Starting antibody, heavy and light variable domains: VH: EVQLQQSGAELVKPGASVKLSCTASGFTITGFSIHWVKQRPEQGLEWIGRINPKVDFIKYDPKFQGKATITADTSSNSAYLQLSSLTSEDTAVYYCSRGAKYSPLAYWGQGTLVTVSA VL: DIQMTQSPSSLSASLGGKVTITCKASQDIDYYLAWYQHKPGKGPRLLIHYANTLQPGIPSRFSGSGSGRDYSFSISNLEPEDIATYYCLQYYDGITFGGGTKLEIK
Target, a DUF503 domain-containing protein from Filifactor: MKIGILEITLLLYEVNSLKEKRIILKSLIQKLKNRYNISISEISYNDVWKNAKIGIAAVSNSKSHLDSTLDHILDFIDTDGRMEMIDVKREVIL

In silico complex, binder last:
């Protein structure tokens, strides 16, 4: 069993409140859960409401499939465009 | 005014390499992905790949693995597409593009014609 | 890979008329579809994103609709400036263009 981990720090453009941040982030999380077989949550609660950090874990029997899944997740977040990826930490555990 | 300024037309021989540039004005490329798109004569658009310079994320369509190399230089606010081992199949117009909020490929360069001729 | 089937490949219409172009995805793309206009000598122009949302400055005679795998794009009250090639693009997973539709005036 192989495990892929992403830790992504996001900057949310043009948000004016914590409520607006939570709406946008919840939508992103749900859309990723619908597309990929992953575990995902916000993993950092802080008072800076324009920033968010999400954690993602995926399992596969193939390292190449796992790497492809992680690449597609990053591609989607980047293409969706409602927030900027400002840091990405990526690990594959064998 | 977001603009993408592409380098001029190229006439190159088979087997050579070419490097195309895309210079941004009105924004800093660090905060965005730059995409490259190919259009062959009388054919449609094909996505080549993207680079996100902030997080150094590069992805290619499998069809262009080994053919295309995408890079960026944040100091010149520019992205580049290098094409190797050129053949007649590489004769095309090449576009760079940037997304916007909720919108993929929202801003486009004017295109660069590459002609591969013996 | 998500495949996009765009129909028709070419289309002739009269000024003032209405045309409809379709794109079918090989899987559900959850409204992650955009429409582009491309004229010779220029870069493509984004008209519609998220299936049905017009870009700022795009006339309301352009419209998009659809869901799941099946999407449509329409132009009403055709004008000479609408002569172009039109493309759909899915951005649900990766990026894939449709084959394009060449619009001509008869």
């Amino acid at each position: 069993m192989k495990i892929g981990i992403l830790e992504i720090t996001l900057l949310l453009y043009e948000v004016n409140s914590l409520k607006e941040k939570r709406i946008i982030l919840k939508s992103l999380i749900q859309k990723l859960k619908n597309r990929y077989n992953i575990s995902i949550s916000e993993i950092s609660y802080n008072d800076v409401w324009k920033n968010a950090k999400i954690g993602i874990a995926a399992v596969s029997n193939s390292k190449s499939h796992l790497d492809s899944t992680l690449d597609h997740i990053l591609d989607f977040i980047d293409t969706d465009g409602r927030m900027e990826m400002i840091d990405v930490k990526r690990e594959v555990i064998l | 005014e977001v603009q993408l300024q592409q380098s001029g037309a190229e006439l190159v021989k088979p087997g050579a390499s070419v490097k195309l540039s895309c210079t941004a004005s009105g924004f800093t490329i660090t905060g965005f992905s730059i995409h490259w798109v190919k259009q062959r004569p009388e054919q449609g658009l094909e996505w080549i790949g993207r680079i996100n310079p902030k997080v150094d994320f590069i992805k290619y369509d499998p069809k262009f693995q080994g053919k295309a190399t995408i890079t960026a230089d944040t100091s010149s606010n520019s992205a580049y597409l290098q094409l190797s081992s050129l053949t007649s199949e590489d004769t095309a117009v090449y576009y760079c593009s940037r997304g916007a909020k909720y919108s993929p490929l929202a801003y486009w360069g004017q295109g660069t014609l590459v002609t591969v001729s013996a | 890979d998500i495949q996009m089937t765009q129909s028709p490949s070419s289309l002739s219409a009269s000024l003032g008329g209405k045309v409809t172009i379709t794109c079918k995805a090989s899987q559900d793309i959850d409204y992650y579809l955009a429409w582009y206009q491309h004229k010779p000598g220029k870069g493509p122009r984004l008209l519609i994103h998220y299936a049905n949302t017009l870009q700022p400055g795009i006339p309301s005679r352009f419209s998009g609709s659809g869901s799941g795998r099946d999407y449509s794009f329409s132009i009403s009250n055709l004008e000479p400036e609408d002569i172009a090639t039109y493309y759909c693009l899915q951005y649900y997973d990766g990026i894939t263009f449709g084959g394009g539709t060449k619009l001509e005036i008869k």

Residues were numbered sequentially along each chain shown, and binder residues are marked heavy or light. The site combined helical residues of the target (Ile24, Lys31, Arg35, Asp71 to Asp80) with a strand (Glu84 to Val88) and the loop residues Glu14, Gly81 and Arg82. It was rich in acids, with a basic patch at Lys31 and Arg35 and nonpolar surface at Leu74, Phe76, Met85, Ile86 and Val88. The heavy chain lay mostly over the acids and the strand, the light chain over the basic patch. Structures and binding differences alike were calculated, not observed in an experiment. The starting design served as the first incumbent.

The first mutant carried three heavy-chain replacements: Arg50 to Lys, Lys101 to Phe and Tyr102 to Phe. Heavy Arg50 had formed salt bridges with the target's Asp75 and Asp78 and a hydrogen bond to Thr79; heavy Lys101 had paired with Glu14, and heavy Tyr102 had lain against Arg82. This mutant was predicted to bind more tightly and became the incumbent. Lys50 kept the salt bridges and the hydrogen bond, while Phe101 lay against Glu14 and Arg82. The added aromatic surface may have outweighed the lost Glu14 salt bridge, though the three changes were not separated.

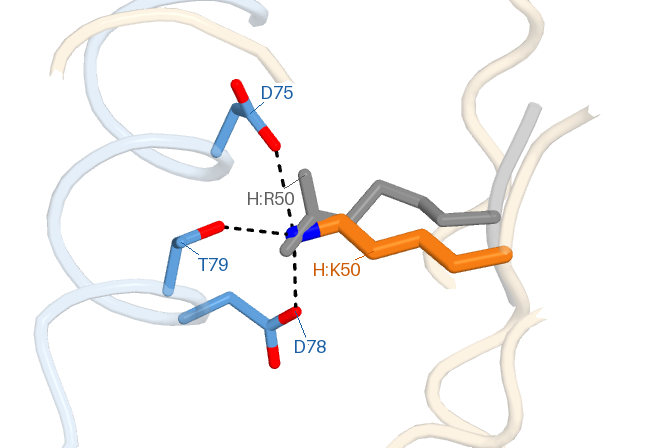
Heavy Arg50 to Lys, with the old side chain in gray, the new one in orange and the target's Asp75, Asp78 and Thr79 in blue. Only one of the repeated predictions is pictured each time, with dashes for its possible hydrogen bonds; the text goes by what most predictions agree on, which may be fewer bonds.

Next came heavy Phe57 to Trp with light Tyr92 to Phe and light Asp93 to Glu. Heavy Phe57 had covered Asp71, Leu74 and Asp75; light Tyr92 had touched Arg35, with a hydrogen bond from its backbone; light Asp93 had sat near Asp75, acid facing acid. The mutant was predicted to bind far more weakly, so the incumbent stayed. Trp57 kept only Leu74, and Phe92 lost the backbone bond but reached Phe76. Glu93 gained a salt bridge with Arg35 and a hydrogen bond to His72. The shrunken contact at heavy 57 was a likely cost.

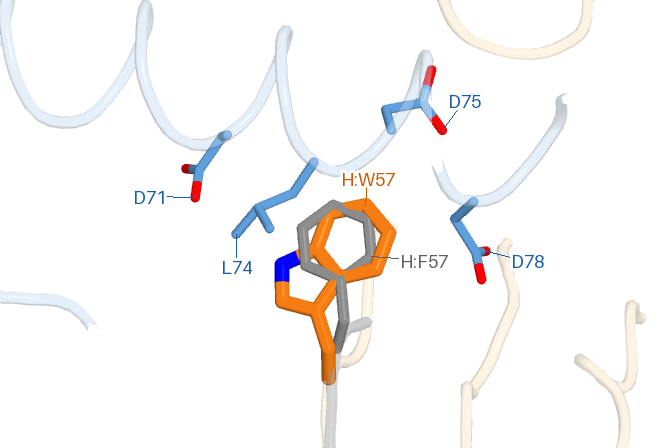
Heavy Phe57 to Trp beside the target's Asp71, Leu74, Asp75 and Asp78.

Another mutant paired heavy Val55 to His with light Gly94 to Phe. Heavy Val55 had been buried against Met85, Ile86, Asp87 and Val88, whereas light Gly94 had only grazed Asp75. Predicted binding fell steeply and the incumbent was retained. The model gave no reliable placement, so new contacts could not be read. A polar histidine probably suited the nonpolar strand less well than valine, but the bulk added at light 94 may also have mattered.

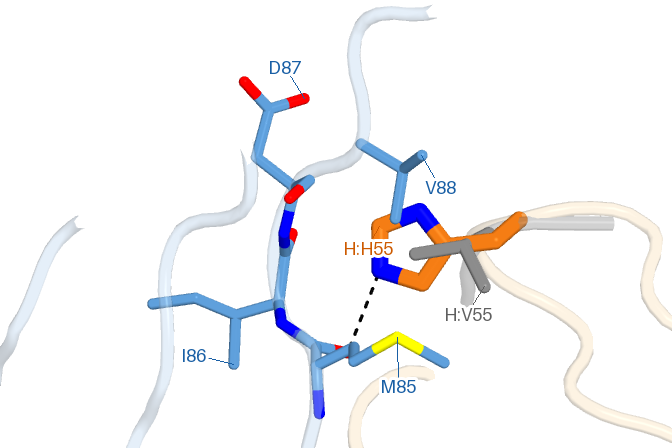
Heavy Val55 to His at the target's Met85, Ile86, Asp87 and Val88.

Three heavy-chain replacements followed: Phe32 to Tyr, Lys59 to Asn and Ala100 to His. Heavy Lys59 had held a salt bridge with Asp75; Phe32 and Ala100 had made only slight contact, with Tyr13 and Gly81. The mutant was predicted to bind far more weakly, leaving the incumbent in place, and its pose was too uncertain to interpret. Losing the positive charge opposite Asp75 is a plausible cause, not an isolated one.

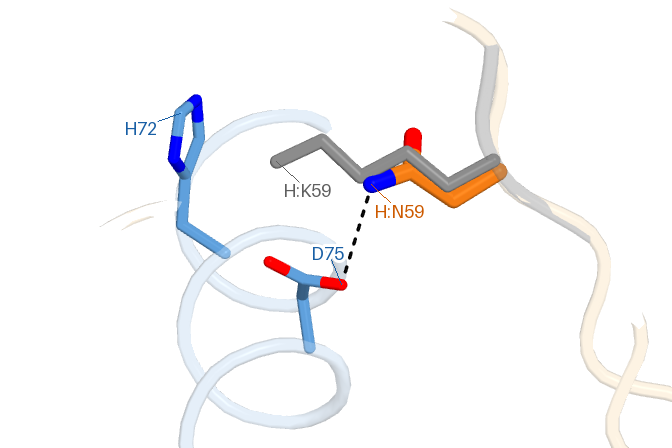
Heavy Lys59 to Asn near the target's His72 and Asp75.

The following mutant combined heavy Lys50 to Arg, Gly99 to His and Phe101 to Arg. Lys50 had bridged Asp75 and Asp78, Gly99 had made no lasting contact, and Phe101 had rested on Glu14 and Arg82. Again binding was predicted to be far weaker, and the incumbent was unchanged. No trustworthy pose emerged. Since position 50 stayed positive, charge loss there cannot be the explanation; the lost aromatic ring at 101 might be.

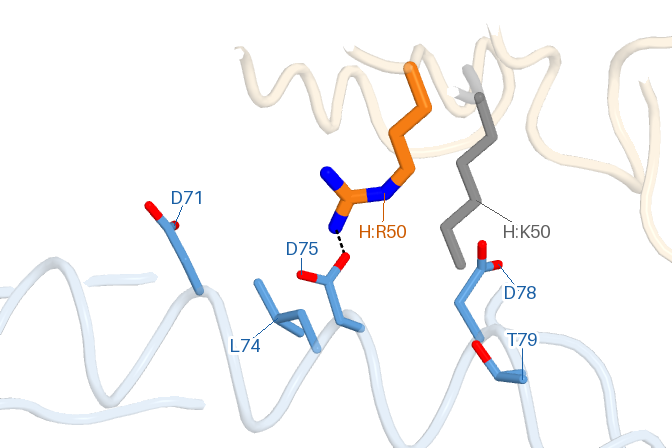
Heavy Lys50 to Arg with the target's Asp71, Leu74, Asp75, Asp78 and Thr79.

Heavy Phe57 to Trp was then joined by heavy Phe101 to Arg and heavy Phe102 to Tyr. The old Phe57 had covered Asp71, Leu74 and Asp75, Phe101 had touched Glu14 and Arg82, and Phe102 had touched Arg82 and paired backbone to backbone with Gly81. The mutant was predicted to bind more weakly and was set aside. Yet Trp57 kept its neighbors, added Asp78 and hydrogen-bonded to Asp71, while Arg101 reached Tyr13 and formed a salt bridge with Glu84. Tyr102 kept only the backbone pairing. Loss of aromatic contact with Arg82 at both 101 and 102 may have outweighed these gains.

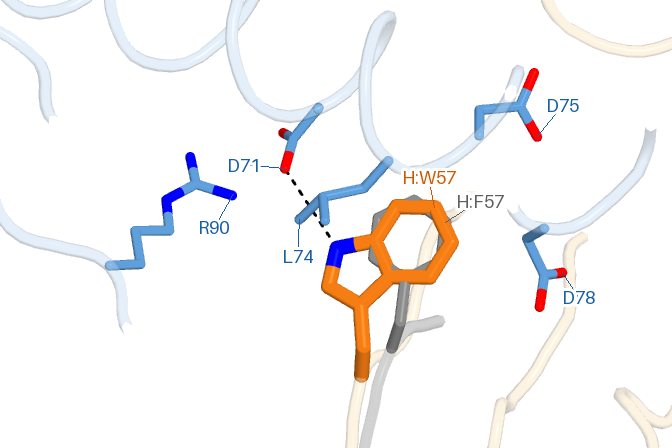
Heavy Phe57 to Trp among the target's Asp71, Leu74, Asp75, Asp78 and Arg90.

Light Tyr92 to Phe and light Asp93 to Glu were also tried without a change at heavy 57. As before, Tyr92 had contacted Arg35 and Asp93 had sat close to Asp75. This mutant, too, was predicted to bind more weakly than the incumbent, which remained. Phe92 kept its Arg35 contacts and Glu93 hydrogen-bonded to His72, though heavy Phe57 lost Asp71; these contacts do not clearly explain the decline. The drop was smaller than when heavy Trp57 accompanied the same pair, which isolates that tryptophan as a further predicted cost in this setting.

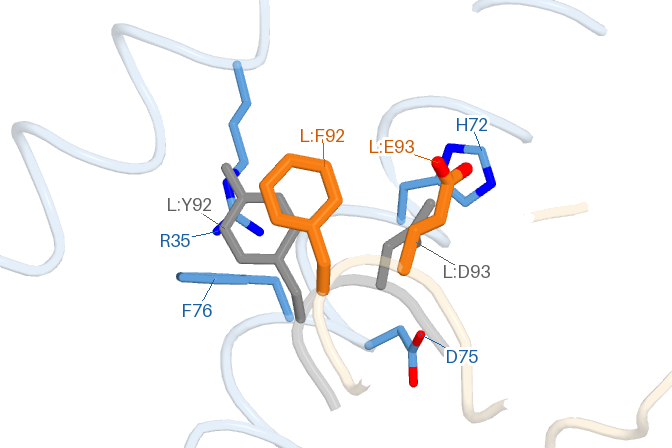
Light Tyr92 to Phe and light Asp93 to Glu near the target's Arg35, His72, Asp75 and Phe76.

In the next mutant, heavy Lys50 became Gln, light Asp30 became Ser and light Tyr92 became Asp. Heavy Lys50 had bridged Asp75 and Asp78, light Asp30 had paired with Lys31, and light Tyr92 had lain on Arg35. Far weaker binding was predicted, the incumbent held, and the pose was unreliable. Two charged side chains facing opposite charges had become neutral, a likely but unseparated part of the loss.

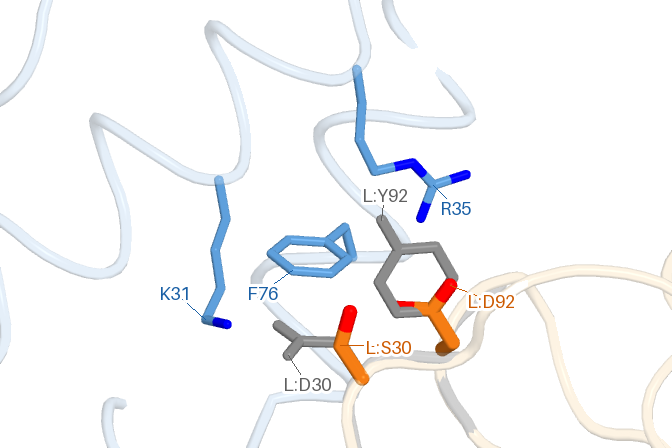
Light Tyr92 to Asp and light Asp30 to Ser, laid onto the earlier design's pose, with the target's Lys31, Arg35 and Phe76.

Heavy Pro53 to Ser, heavy Lys54 to Arg and light Asp93 to Glu were tested together. Pro53 had made no steady contact, Lys54 had touched Ile86, and Asp93 had faced Asp75. The mutant was predicted to bind more tightly and replaced the incumbent. Arg54 kept Ile86 and added a salt bridge with Glu84; Glu93 contacted and hydrogen-bonded to His72; Ser53 still touched nothing steadily. The new charge pairing probably helped, though its share is unknown.

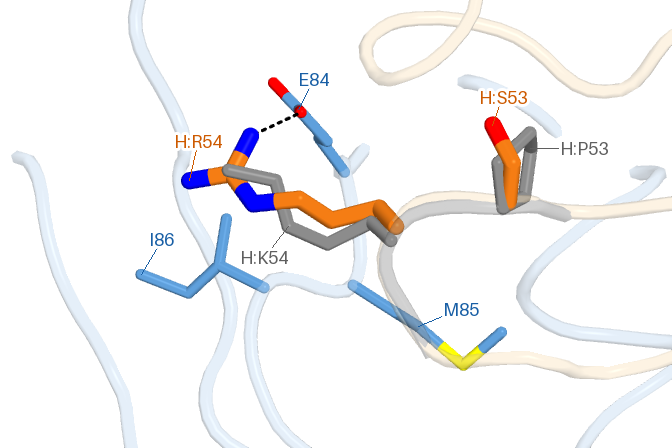
Heavy Lys54 to Arg and heavy Pro53 to Ser near the target's Glu84, Met85 and Ile86.

A further mutant brought heavy Gly31 to Leu, heavy Arg54 to Lys and light Tyr32 to Arg. Gly31 had brushed Glu84, Arg54 had paired with Glu84, and light Tyr32 had contacted Lys31, Phe76 and Asp80, with a hydrogen bond to Asp80. It was predicted to bind far more weakly, and the incumbent stood. Lys54 kept only Ile86, Leu31 still brushed Glu84, and light Arg32 lay close to Lys31. Like charges there, with the aromatic contacts gone, offer a reasonable explanation.

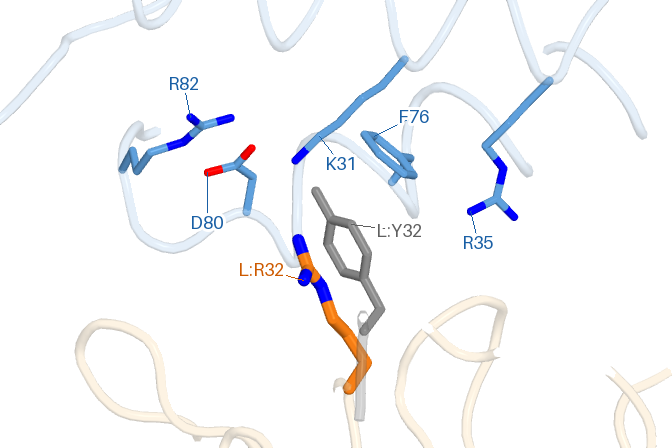
Light Tyr32 to Arg near the target's Lys31, Arg35, Phe76, Asp80 and Arg82.

Heavy Val55 to Gly, heavy Phe57 to Ile and heavy Ala100 to Val formed the next set. Val55 had covered Met85 to Val88, Phe57 had covered Asp71, Leu74 and Asp75, and Ala100 had met Gly81 only lightly. Predicted binding was far weaker, so the incumbent persisted; no dependable pose was obtained. Glycine removed the nonpolar side chain at 55 and isoleucine the aromatic ring at 57, either of which could have hurt.

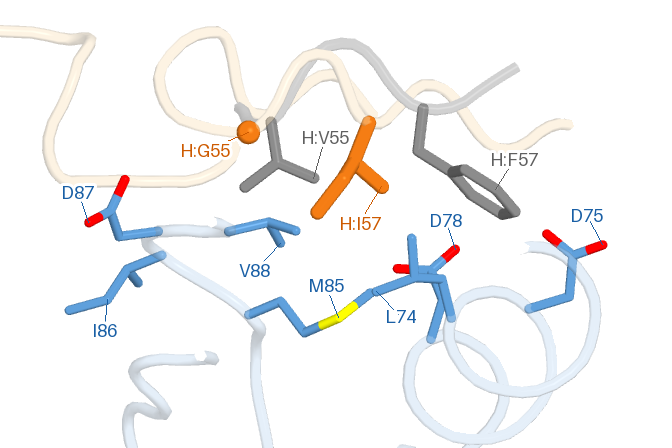
Heavy Phe57 to Ile and heavy Val55 to Gly near the target's Leu74, Asp75, Asp78, Met85, Ile86, Asp87 and Val88.

Heavy Ser33 to Gly, heavy Phe57 to Tyr and light Tyr92 to Phe came next. Ser33 had hydrogen-bonded to Asp78, Phe57 had covered Asp71, Leu74 and Asp75, and light Tyr92 had touched Arg35. The incumbent survived, for this mutant was predicted to bind far more weakly, without a clear pose. Glycine has no side chain to replace serine's hydrogen bond, a probable contributor among three changes.

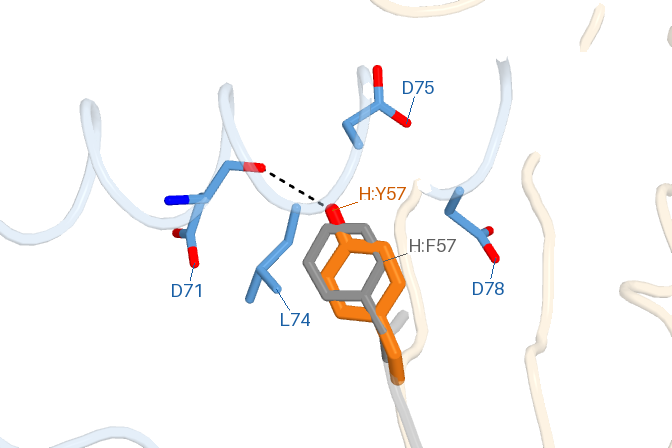
Heavy Phe57 to Tyr with the target's Asp71, Leu74, Asp75 and Asp78.

Heavy Phe102 to Tyr was combined with light Glu93 to Asp. Phe102 had contacted Asp80 and Arg82 and paired with Gly81 through the backbone; Glu93 had contacted and hydrogen-bonded to His72. A far weaker binder was predicted, and the incumbent kept its place. Tyr102 retained Gly81 and Arg82 but lost Asp80, while Asp93 lost His72 and again sat near Asp75. That proximity of like charges may have contributed.

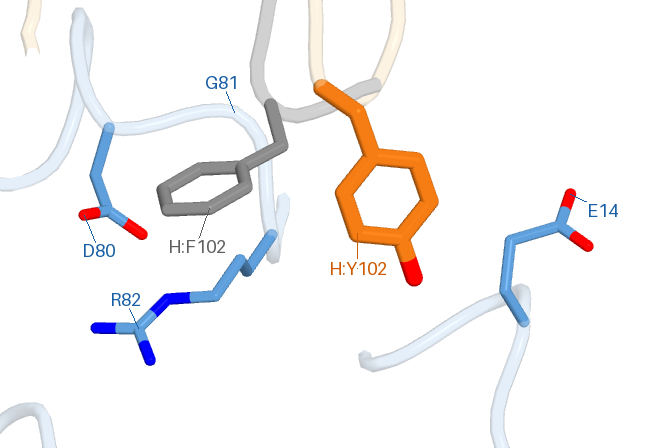
Heavy Phe102 to Tyr beside the target's Glu14, Asp80, Gly81 and Arg82.

Heavy Arg54 to Lys, Phe101 to Ser and Ser103 to Gly were introduced together. Arg54 had paired with Glu84 and touched Ile86, Phe101 had covered Glu14 and Arg82, and Ser103 had skimmed Asp80. The result was predicted to bind far more weakly and was not carried forward. The pose shifted: Lys54 and Ser101 kept only faint contacts, and heavy Phe102 lost Asp80 and Gly81. Replacing the large aromatic at 101 with a small polar residue likely weakened the site.

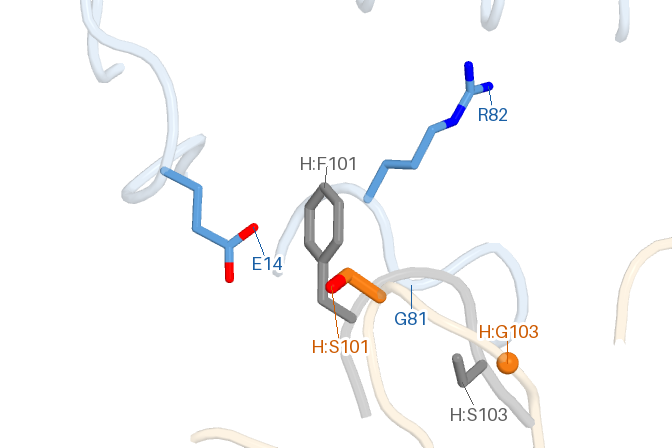
Heavy Phe101 to Ser and heavy Ser103 to Gly near the target's Glu14, Gly81 and Arg82.

Another heavy-chain trio was Gly31 to His, Phe57 to Trp and Phe101 to Asn. Gly31 had brushed Glu84, Phe57 had covered Asp71, Leu74 and Asp75, and Phe101 had lain on Glu14 and Arg82. Much weaker binding was predicted, and the incumbent was kept. Trp57 preserved the old contacts and added Asp78, and His31 made slight contact with Tyr13 and Glu84. Asn101 hydrogen-bonded to Glu14 but lost Arg82, so the missing aromatic surface at 101 is a likelier cause than contact lost at 57.

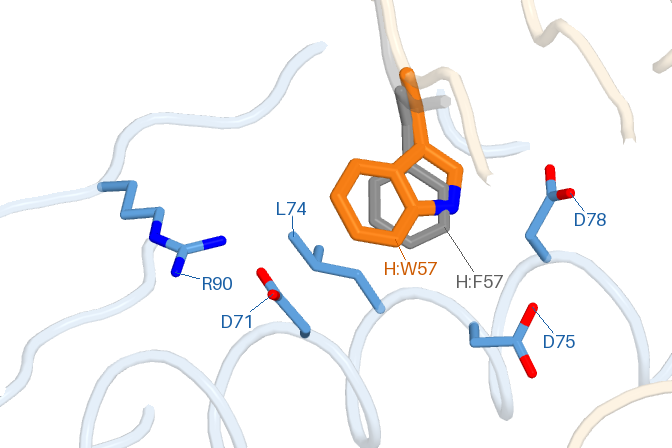
Heavy Phe57 to Trp with the target's Asp71, Leu74, Asp75, Asp78 and Arg90.

Heavy Ile29 to Phe was paired with light Tyr92 to Trp. Ile29 had made no steady contact; light Tyr92 had touched Arg35 and hydrogen-bonded to it through the backbone. The mutant was predicted to bind more tightly and became the new incumbent. Trp92 kept the backbone bond and spread over Lys31, Arg35 and Phe76, although light Gly94 lost its backbone bond to Asp75. The larger aromatic surface probably helped; Phe29 still touched nothing steadily, and its effect was not isolated.

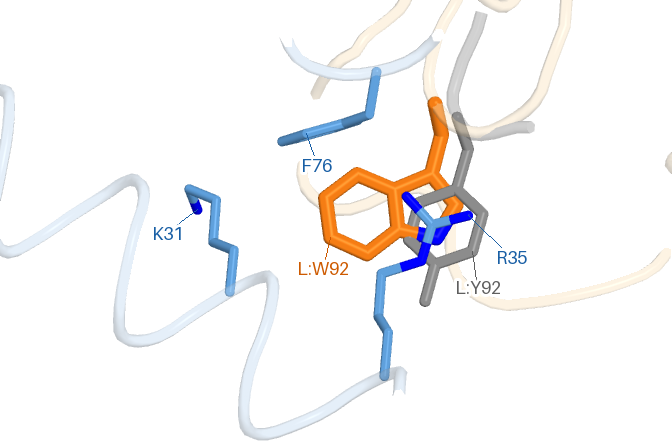
Light Tyr92 to Trp over the target's Lys31, Arg35 and Phe76.

Heavy Phe57 to Trp, heavy Phe102 to Tyr and light Trp92 to Tyr were then combined. Phe57 had covered Asp71, Leu74 and Asp75, Phe102 had held Asp80, Gly81 and Arg82, and light Trp92 had covered Lys31, Arg35 and Phe76. This mutant was predicted to bind far more weakly, and the incumbent was retained. Trp57 exchanged Asp71 for Asp78, Tyr102 kept only traces of its contacts, and Tyr92 added a side-chain hydrogen bond to Arg35 but lost Lys31 and Phe76. Reduced aromatic contact at heavy 102 and light 92 probably outweighed that bond.

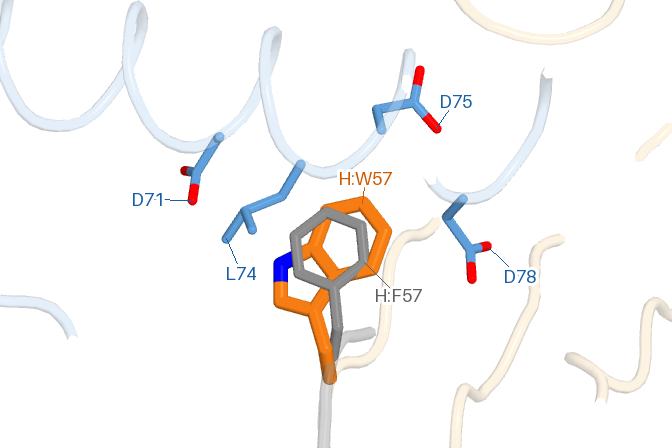
Heavy Phe57 to Trp near the target's Asp71, Leu74, Asp75 and Asp78.

The best design overall was therefore the mutant with heavy Phe29 and light Trp92, built on the two earlier improvements. It was predicted to bind far more tightly than the starting design.

Final antibody, heavy and light variable domains: VH: EVQLQQSGAELVKPGASVKLSCTASGFTFTGFSIHWVKQRPEQGLEWIGKINSRVDFIKYDPKFQGKATITADTSSNSAYLQLSSLTSEDTAVYYCSRGAFFSPLAYWGQGTLVTVSA VL: DIQMTQSPSSLSASLGGKVTITCKASQDIDYYLAWYQHKPGKGPRLLIHYANTLQPGIPSRFSGSGSGRDYSFSISNLEPEDIATYYCLQYWEGITFGGGTKLEIK

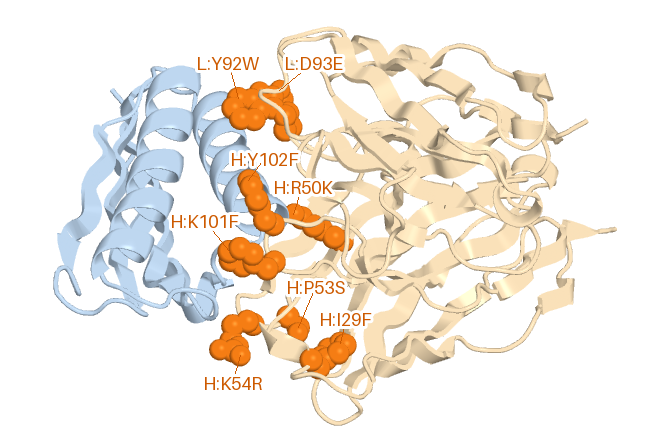
The whole final complex, with the target in pale blue, the binder in pale orange and the side chains that differ from the start as orange spheres.

For this target, the predictions favored positive side chains at heavy 50 and 59, facing Asp75 and, for 50, Asp78 too. Heavy 54 appeared to suit arginine, which could reach both Glu84 and Ile86. Heavy 55 favored a compact nonpolar residue against the strand, and heavy 57 favored phenylalanine: tryptophan, tyrosine and isoleucine appeared only in weaker mutants, with tryptophan's cost isolated once. Phenylalanine at heavy 101 and 102 suited the Glu14, Asp80 and Arg82 edge, while heavy Ser33 supplied a hydrogen bond to Asp78. On the light chain, an acid at 30 matched Lys31, tyrosine at 32 served Phe76 and Asp80, and a broad aromatic at 92 covered the basic patch. Glutamate at 93 seemed preferable to aspartate, which sat near Asp75, but its benefit depended on its companions. The predictions advised against neutralizing the charges that face opposite charges, placing a positive residue beside Lys31, or trading aromatic surface at heavy 101 for a small polar group. Because most replacements were tested together, these remain tendencies rather than separate proofs.